# Fitting a nanobody to a methionine-rich site on a TfoX domain

This site on the TfoX N-terminal domain-containing protein from Asticcacaulis poses a mixed chemical problem. Flexible methionines and aromatic rings offer nonpolar surface, while lysines and arginines carry charges that are costly to bury without a partner. Our binder, a 113-residue nanobody, must accommodate both.

Target sequence: MAYSDVTAMKVRDALGAVDISEKQMMGGLVFLINGNMTVSIKTLKTGVEQFMFRPGKDREDEALTIPGTRPMIHGGRRMTGFLFIDADDCDDVAFTQLLTMSRGFALLLPPK

Starting nanobody: QVQLVESGGGLVQPGRSLRLSCAASGYISDFFLMAWYRQAPGKQRELVASIDDAGDTDYADSVKGRFTISRDNGKNTVYLQMNSLKPEDTAVYYCNVFNSDYWGQGTQVTVSS

Folding the sequences together gives this model.
Amino acid sequence: MAYSDVTAMKVRDALGAVDISEKQMMGGLVFLINGNMTVSIKTLKTGVEQFMFRPGKDREDEALTIPGTRPMIHGGRRMTGFLFIDADDCDDVAFTQLLTMSRGFALLLPPK
Amino acid sequence: QVQLVESGGGLVQPGRSLRLSCAASGYISDFFLMAWYRQAPGKQRELVASIDDAGDTDYADSVKGRFTISRDNGKNTVYLQMNSLKPEDTAVYYCNVFNSDYWGQGTQVTVSS
């Protein structure tokens, strides 16, 4: 299992008391609001700790203006609505901005 | 860990259609991003289509307009509808959750005269 307990606690505190669940997936920890993926944390094999945020496709370009963010690319194709940022590049301002966008998007989706 | 099993492949003539199915032993509603991949002999596995739990889809340029990915949470199944098949679509097709290291056996699609 490759994620930081300290970072997981930071995300829990920031998401607050809404209906949040957690799932261990893809070697990390995924946080869900009403069953909808919002943010995940993972420590890569290199030792780098990485966030994946889900601002949604309508706010993705706004989120990508935040320094250190990267679009989600797989197989040479952009997977819209998601982005990555390394924890070392994600200061408290960036973290709050990205989490707020991602929380807002997840709350627009039907509960699962 | 969800178990995913691909089916629906076969041998067909160019221009025909196939519908692939990906049956899950867990609930696919628990996964935010599902995808179909394919691998032709001697080539690397490539992403073909993806669908997230908001219903947003993405496609490889080579299949856009011909293939449609869909999911049915009630049947616990992800589908790939493949129309206007071409010989270059010949490959083993796999479904998976995004960024998984574990792959099943896949389902063979062969398009030839």

Every structure here, and every gain or loss in binding, is a computational estimate rather than a measurement. Numbering runs sequentially along each chain and follows no antibody convention.

Initially, binder F32 in CDR1 and F98 in CDR3 rest against methionines and rings, while binder D30, D52, D53 and D56 pair with positive charges. Each variant is built on the best design so far, called the template, and compared with it.

## 1. D30N, D52S and D53S

D30N, D52S and D53S are predicted to render the binder less potent than the template. In the template, D30 pairs with target K23, D52 with target R54, and D53 with both R54 and target K112. Neutral replacements cannot form these salt bridges, which may explain why no reliable bound structure emerges. The template stays.

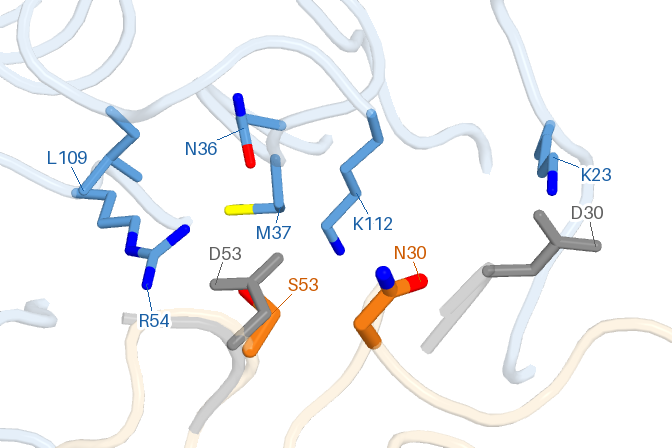
D30N and D53S laid onto the template's pose near target K23, R54 and K112, with old side chains gray, new ones orange and target residues blue. These views use one predicted model apiece and draw its polar contacts as dashes; the description keeps to bonds found in a majority of the models.

## 2. F32I, D58E and F98Y

Together, F32I, D58E and F98Y are expected to strengthen the complex. The smaller I32 keeps target M37 and F82 but releases M26 and M52. Binder Y98 picks up those methionines, retaining target M72 and H74 while leaving M79. Where D58 only grazed the target, the longer E58 forms a salt bridge with R77, lies against M79 and hydrogen-bonds to T80.

Elsewhere, binder Y59 gains a backbone hydrogen bond to target R77, while binder F31 and L47 lose target M25 and M79, respectively. No replacement can be credited alone, and all three enter the template.

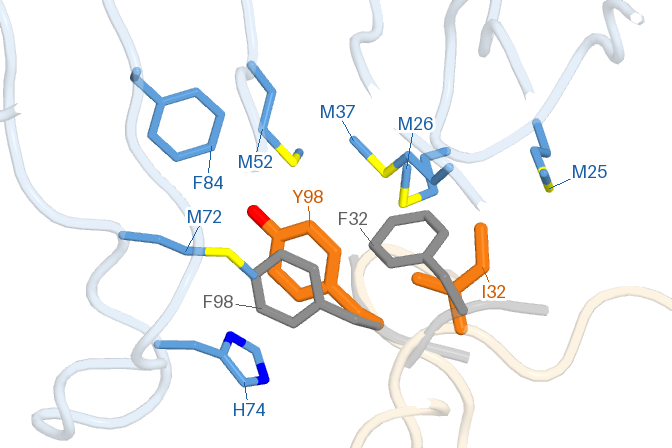
F98Y and F32I among target M26, M37, M52, M72 and H74.

## 3. S29Y

Given S29Y, the variant is expected to fall far short of the template. Binder S29 only brushes target K112 here, yet with tyrosine the nanobody cannot be placed confidently. So faint a contact does not explain the loss; perhaps CDR1 cannot accommodate the ring. Serine stays.

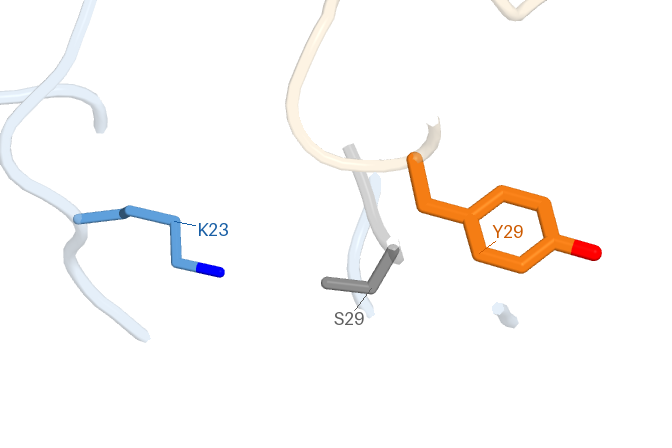
S29Y shown with target K23.

## 4. I32F, A54D and N99D

In the prediction, I32F, A54D and N99D seem highly unfavorable to binding. The template's I32 touches target M37 and F82, its A54 skims target R54, F105 and L109, and its N99 contacts target M26. The variant has no dependable pose. New charges beside nonpolar groups could be costly, but so could the restored ring, and none of the three is kept.

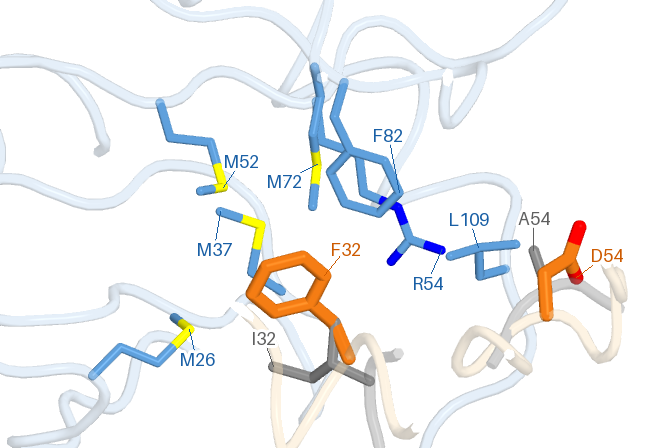
I32F and A54D with target M37, R54, F82 and L109.

## 5. N99A

Basically, N99A pushes predicted binding upward. Binder N99 rests on target M26 and hydrogen-bonds to its backbone, whereas alanine keeps only the packing. A polar group must shed water to bond across an interface, and this amide may not repay that cost. A99 joins the template.

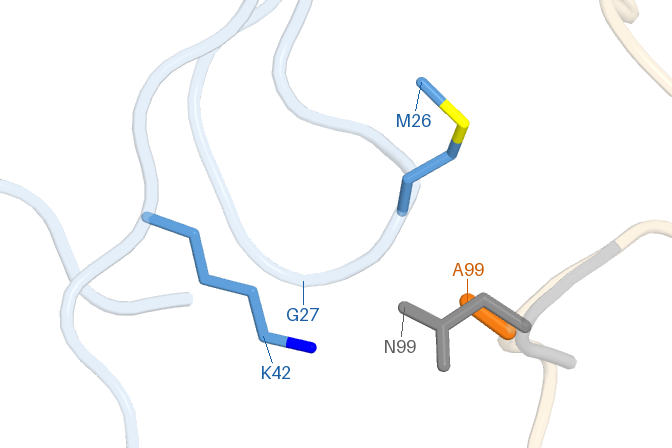
N99A beside target M26, G27 and K42.

## 6. D56F

According to the model, D56F likely diminishes binding greatly. Binder D56 forms a salt bridge with target K57, whereas phenylalanine settles against target F105. Binder L47 regains target M79, but binder S29 loses its backbone hydrogen bond to target K112, and binder Y98 and A99 both lose target M26. The new nonpolar contact apparently cannot offset the lost charge pair and wider disturbance. Aspartate stays.

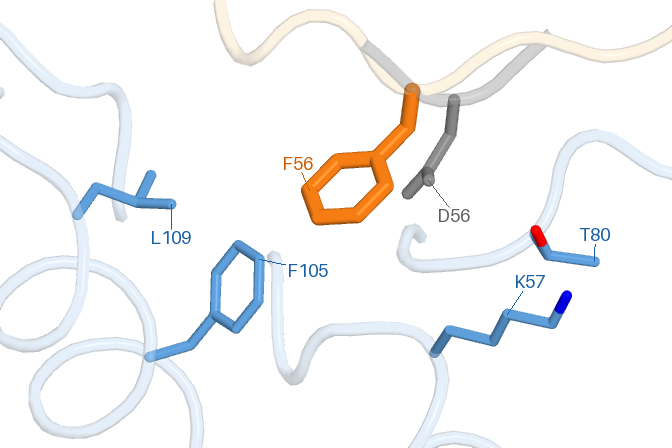
D56F with target K57, F105 and L109.

## 7. S29P, L33A and Y98R

S29P, L33A and Y98R are predicted to leave the binder far less potent. In the template, S29 bonds through its backbone to target K112, L33 meets target M79, and Y98 lies against target M26, M72 and H74. No trustworthy pose results. Proline restricts the backbone, alanine removes packing surface and arginine brings charge among methionines, so any could contribute. The template is unchanged.

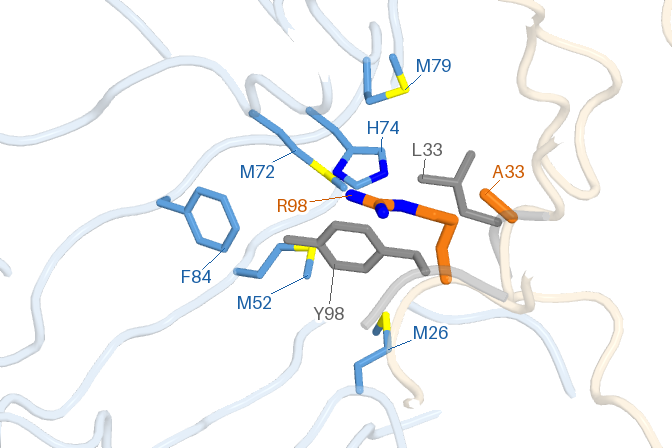
Y98R and L33A laid onto the template's pose near target M26, M72, H74 and M79.

## 8. Y59D and A99Y

Y59D with A99Y is expected to weaken the complex severely. Binder position 59 keeps its backbone hydrogen bond to target R77, while position 99 trades target M26 for F84. Binder L33 gains target M72, but binder S29 loses its bond to target K112, and binder L47 leaves target H74 and G75. The bulky tyrosine may shift the nanobody, although the aspartate could also matter. Neither is kept.

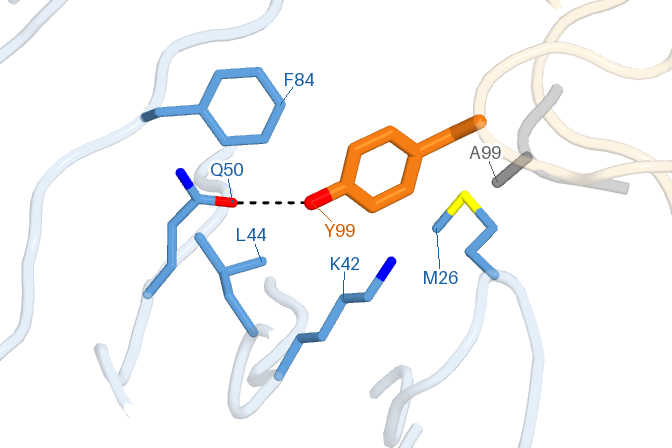
A99Y with target M26, K42 and F84.

## 9. S29G, D53V and Y98L

Given S29G, D53V and Y98L, expect binding far below the template's. Valine cannot reproduce binder D53's salt bridges to target R54 and K112, and leucine lacks the ring that meets target M26, M72 and H74. Glycine may loosen the backbone that bonds to K112. Without a reliable pose these remain inferences, and the template stands.

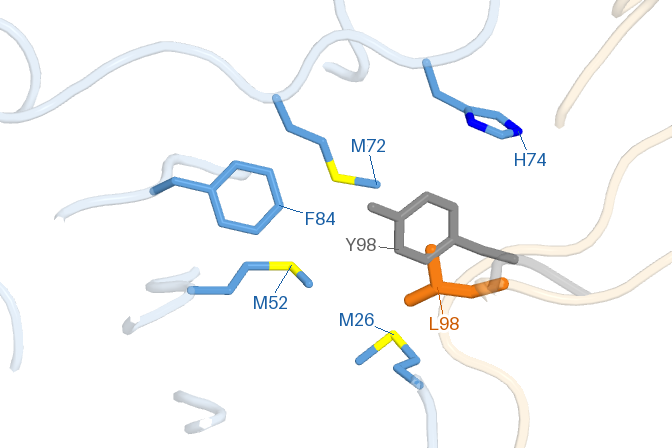
Y98L laid onto the template's pose near target M26, M72 and H74.

## 10. S50T and D52T

Placed in the template, S50T and D52T seem favorable to computed binding. With its extra methyl group, T50 rests against target M79, which serine hardly reached. T52 gives up aspartate's salt bridge to target R54 and its packing against F82, and only skims both. That salt bridge thus appears dispensable, perhaps offset by the new packing. Both threonines carry forward.

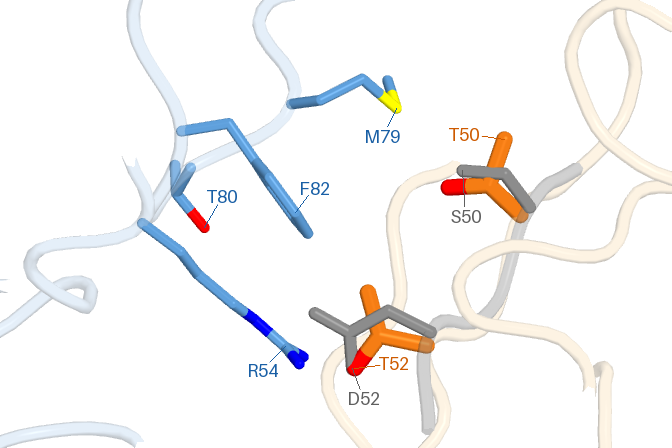
D52T and S50T beside target R54, M79 and F82.

## 11. L33M and Y98F

L33M plus Y98F pushes predicted binding sharply downward. Binder M33 keeps target M79 and adds M72 and F82, while binder F98 holds target M72 and H74 but loses M26. Binder L47, E58 and A99 also lose their packing against target G75, M79 and M26, respectively. The local gain seems outweighed by these scattered losses, and neither replacement is kept.

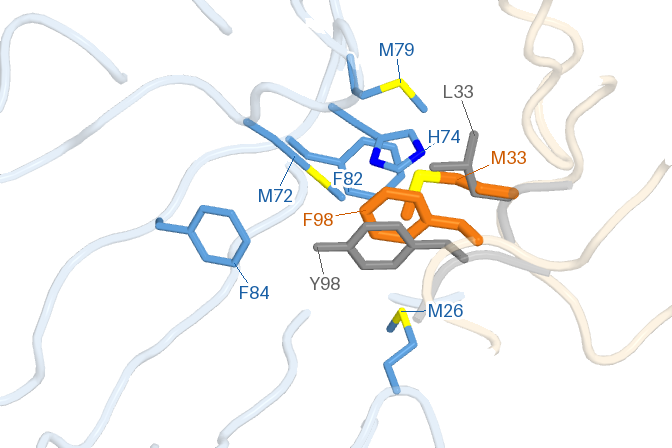
Y98F and L33M among target M26, M72, H74, M79 and F82.

## 12. T52Q and E58D

From what the model says, T52Q with E58D likely enhances binding. Glutamine reaches farther than threonine, hydrogen-bonding to target R54 and the backbone of T80 while lying against F82. Binder D58 preserves the salt bridge to target R77 and now packs there instead of on M79. Glutamine's bonds are a plausible source of the gain, though neither replacement is tested alone. Both enter the template.

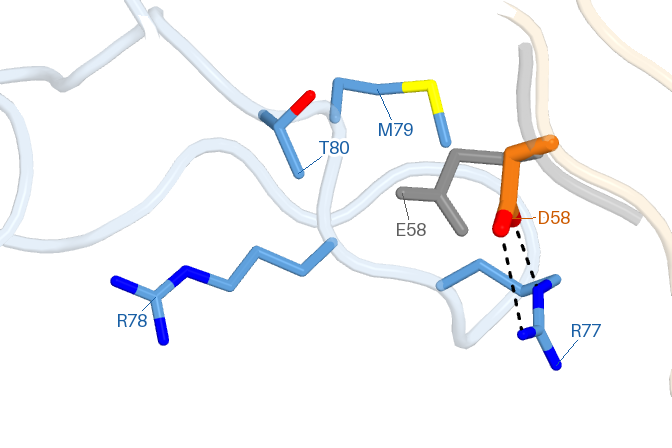
E58D beside target R77, M79 and T80.

## 13. S29A, Q52D and Y98F

S29A, Q52D and Y98F are predicted to make the binder much less potent. A29 loses the backbone bond to target K112, and F98 loses target M26. D52 restores a salt bridge to target R54 but forfeits T80 and F82. Binder D58 also leaves target R77 for a hydrogen bond to T80. The recovered charge pair apparently cannot cover these losses, so the template stays.

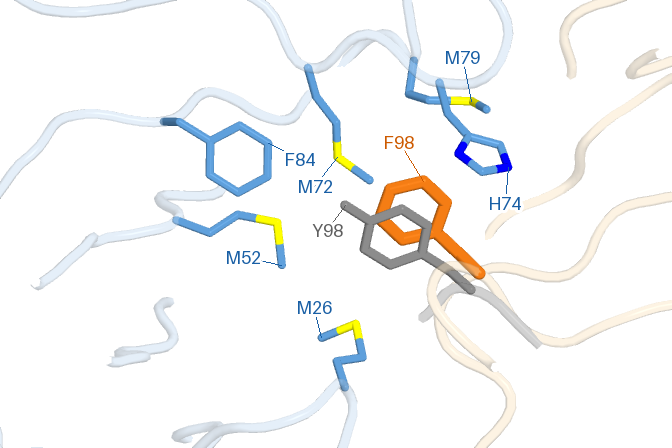
Y98F with target M26, M72, H74 and M79.

## 14. I32F, Q52D and Y98F

I32F, Q52D and Y98F are expected to weaken the complex greatly. The template's I32 now nestles among target M25, M26, M37 and F82, while its Q52 and Y98 hold the contacts already described. The variant yields no convincing pose. All three replacements restore starting residues, a reminder that what a side chain contributes may depend on its neighbors. None is retained.

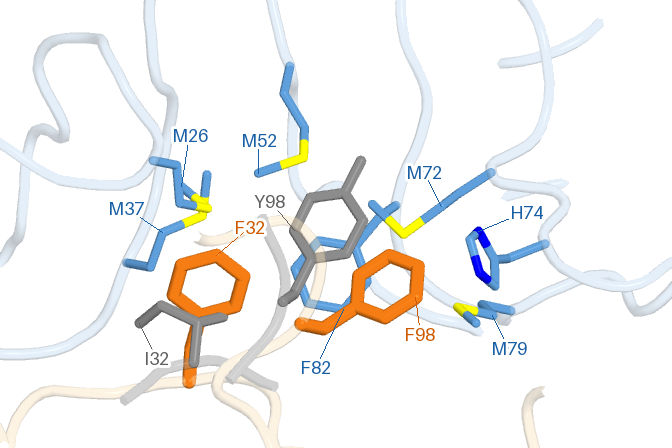
I32F and Y98F among target M26, M37, M72, H74 and F82.

## 15. I32F and D53Y

With I32F and D53Y, the variant is expected to trail the template by a wide margin. Tyrosine removes the charge that pairs with target R54 and K112, and phenylalanine adds bulk where isoleucine already meets target methionines and F82. Either could be responsible, and the bound arrangement is too uncertain to say more. The template is unchanged.

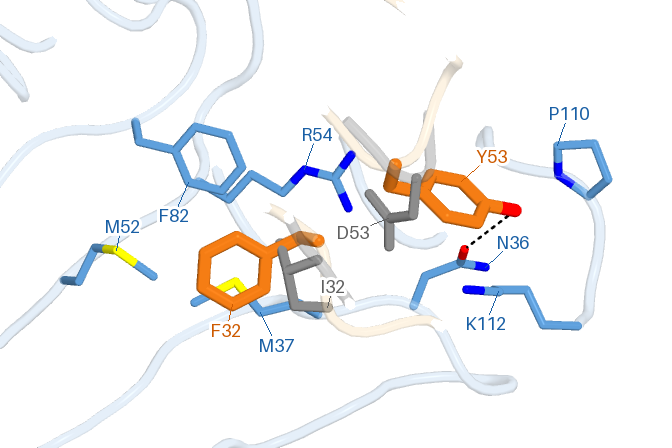
I32F and D53Y with target M37, R54, F82 and K112.

## 16. L33T, Y98I and A99Y

As modelled, L33T, Y98I and A99Y seem strongly unfavorable. T33 still touches target M79. I98 keeps target H74 but exchanges M26 and M72 for M79, while Y99 spreads from target M26 onto M72 and F84. Binder D30 gains packing against target K23, but binder Y37 loses its packing against target H74, and binder Q52 its hydrogen bond to target R54. A ring at 99 apparently does not substitute for one at 98 in this combination, and the template stays.

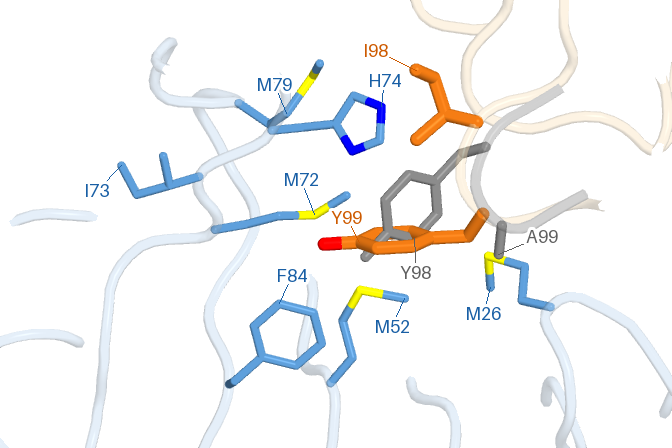
Y98I and A99Y among target M26, M72, H74, M79 and F84.

## 17. Y98F

By itself, Y98F pushes predicted binding downward. Both rings contact target M26, M72 and H74, so the contacts do not explain the difference. The comparison does isolate tyrosine's hydroxyl group as useful, perhaps for positioning the ring. Y98 stays.

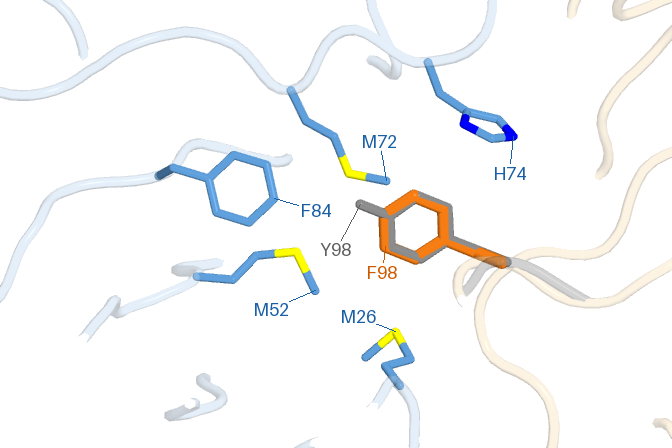
Y98F beside target M26, M52, M72 and H74.

## What this target wants from a binder

The best design is variant 12, predicted to bind far better than the starting nanobody, with a confidently modelled interface. It carries F32I, S50T, D52Q, F98Y and N99A; position 58 has returned to aspartate.

Final nanobody: QVQLVESGGGLVQPGRSLRLSCAASGYISDFILMAWYRQAPGKQRELVATIQDAGDTDYADSVKGRFTISRDNGKNTVYLQMNSLKPEDTAVYYCNVYASDYWGQGTQVTVSS

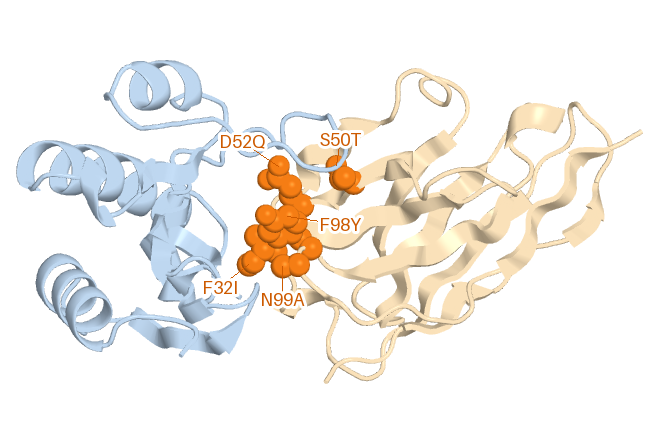
The final complex, with the target pale blue, the binder pale orange and side chains that differ from the start as orange spheres.

Against the methionines, the predictions favor modest side chains around one aromatic ring. Binder I32 meets target M25, M26, M37 and F82, binder L33 and T50 meet target M79, and binder Y98 covers target M26, M72 and H74, with binder A99 also on M26. Y98 and A99 have the most direct support, from single replacements. Framework Y37 and L47 of the binder also hold target H74.

Against the positive residues, the predictions favor acids: binder D30 for target K23, D53 for target R54 and K112, D56 for target K57, and D58 and D61 for target R77. Only D56 is tested alone. Binder position 52 fares best with neutral glutamine, which reaches both a side chain and the backbone of the target.

The predictions argue against tyrosine at binder position 29, phenylalanine at 56 and losing the hydroxyl at 98. With less certainty, because the replacements come in groups, they also discourage removing the charge at 53 or placing large rings at 32 and 99.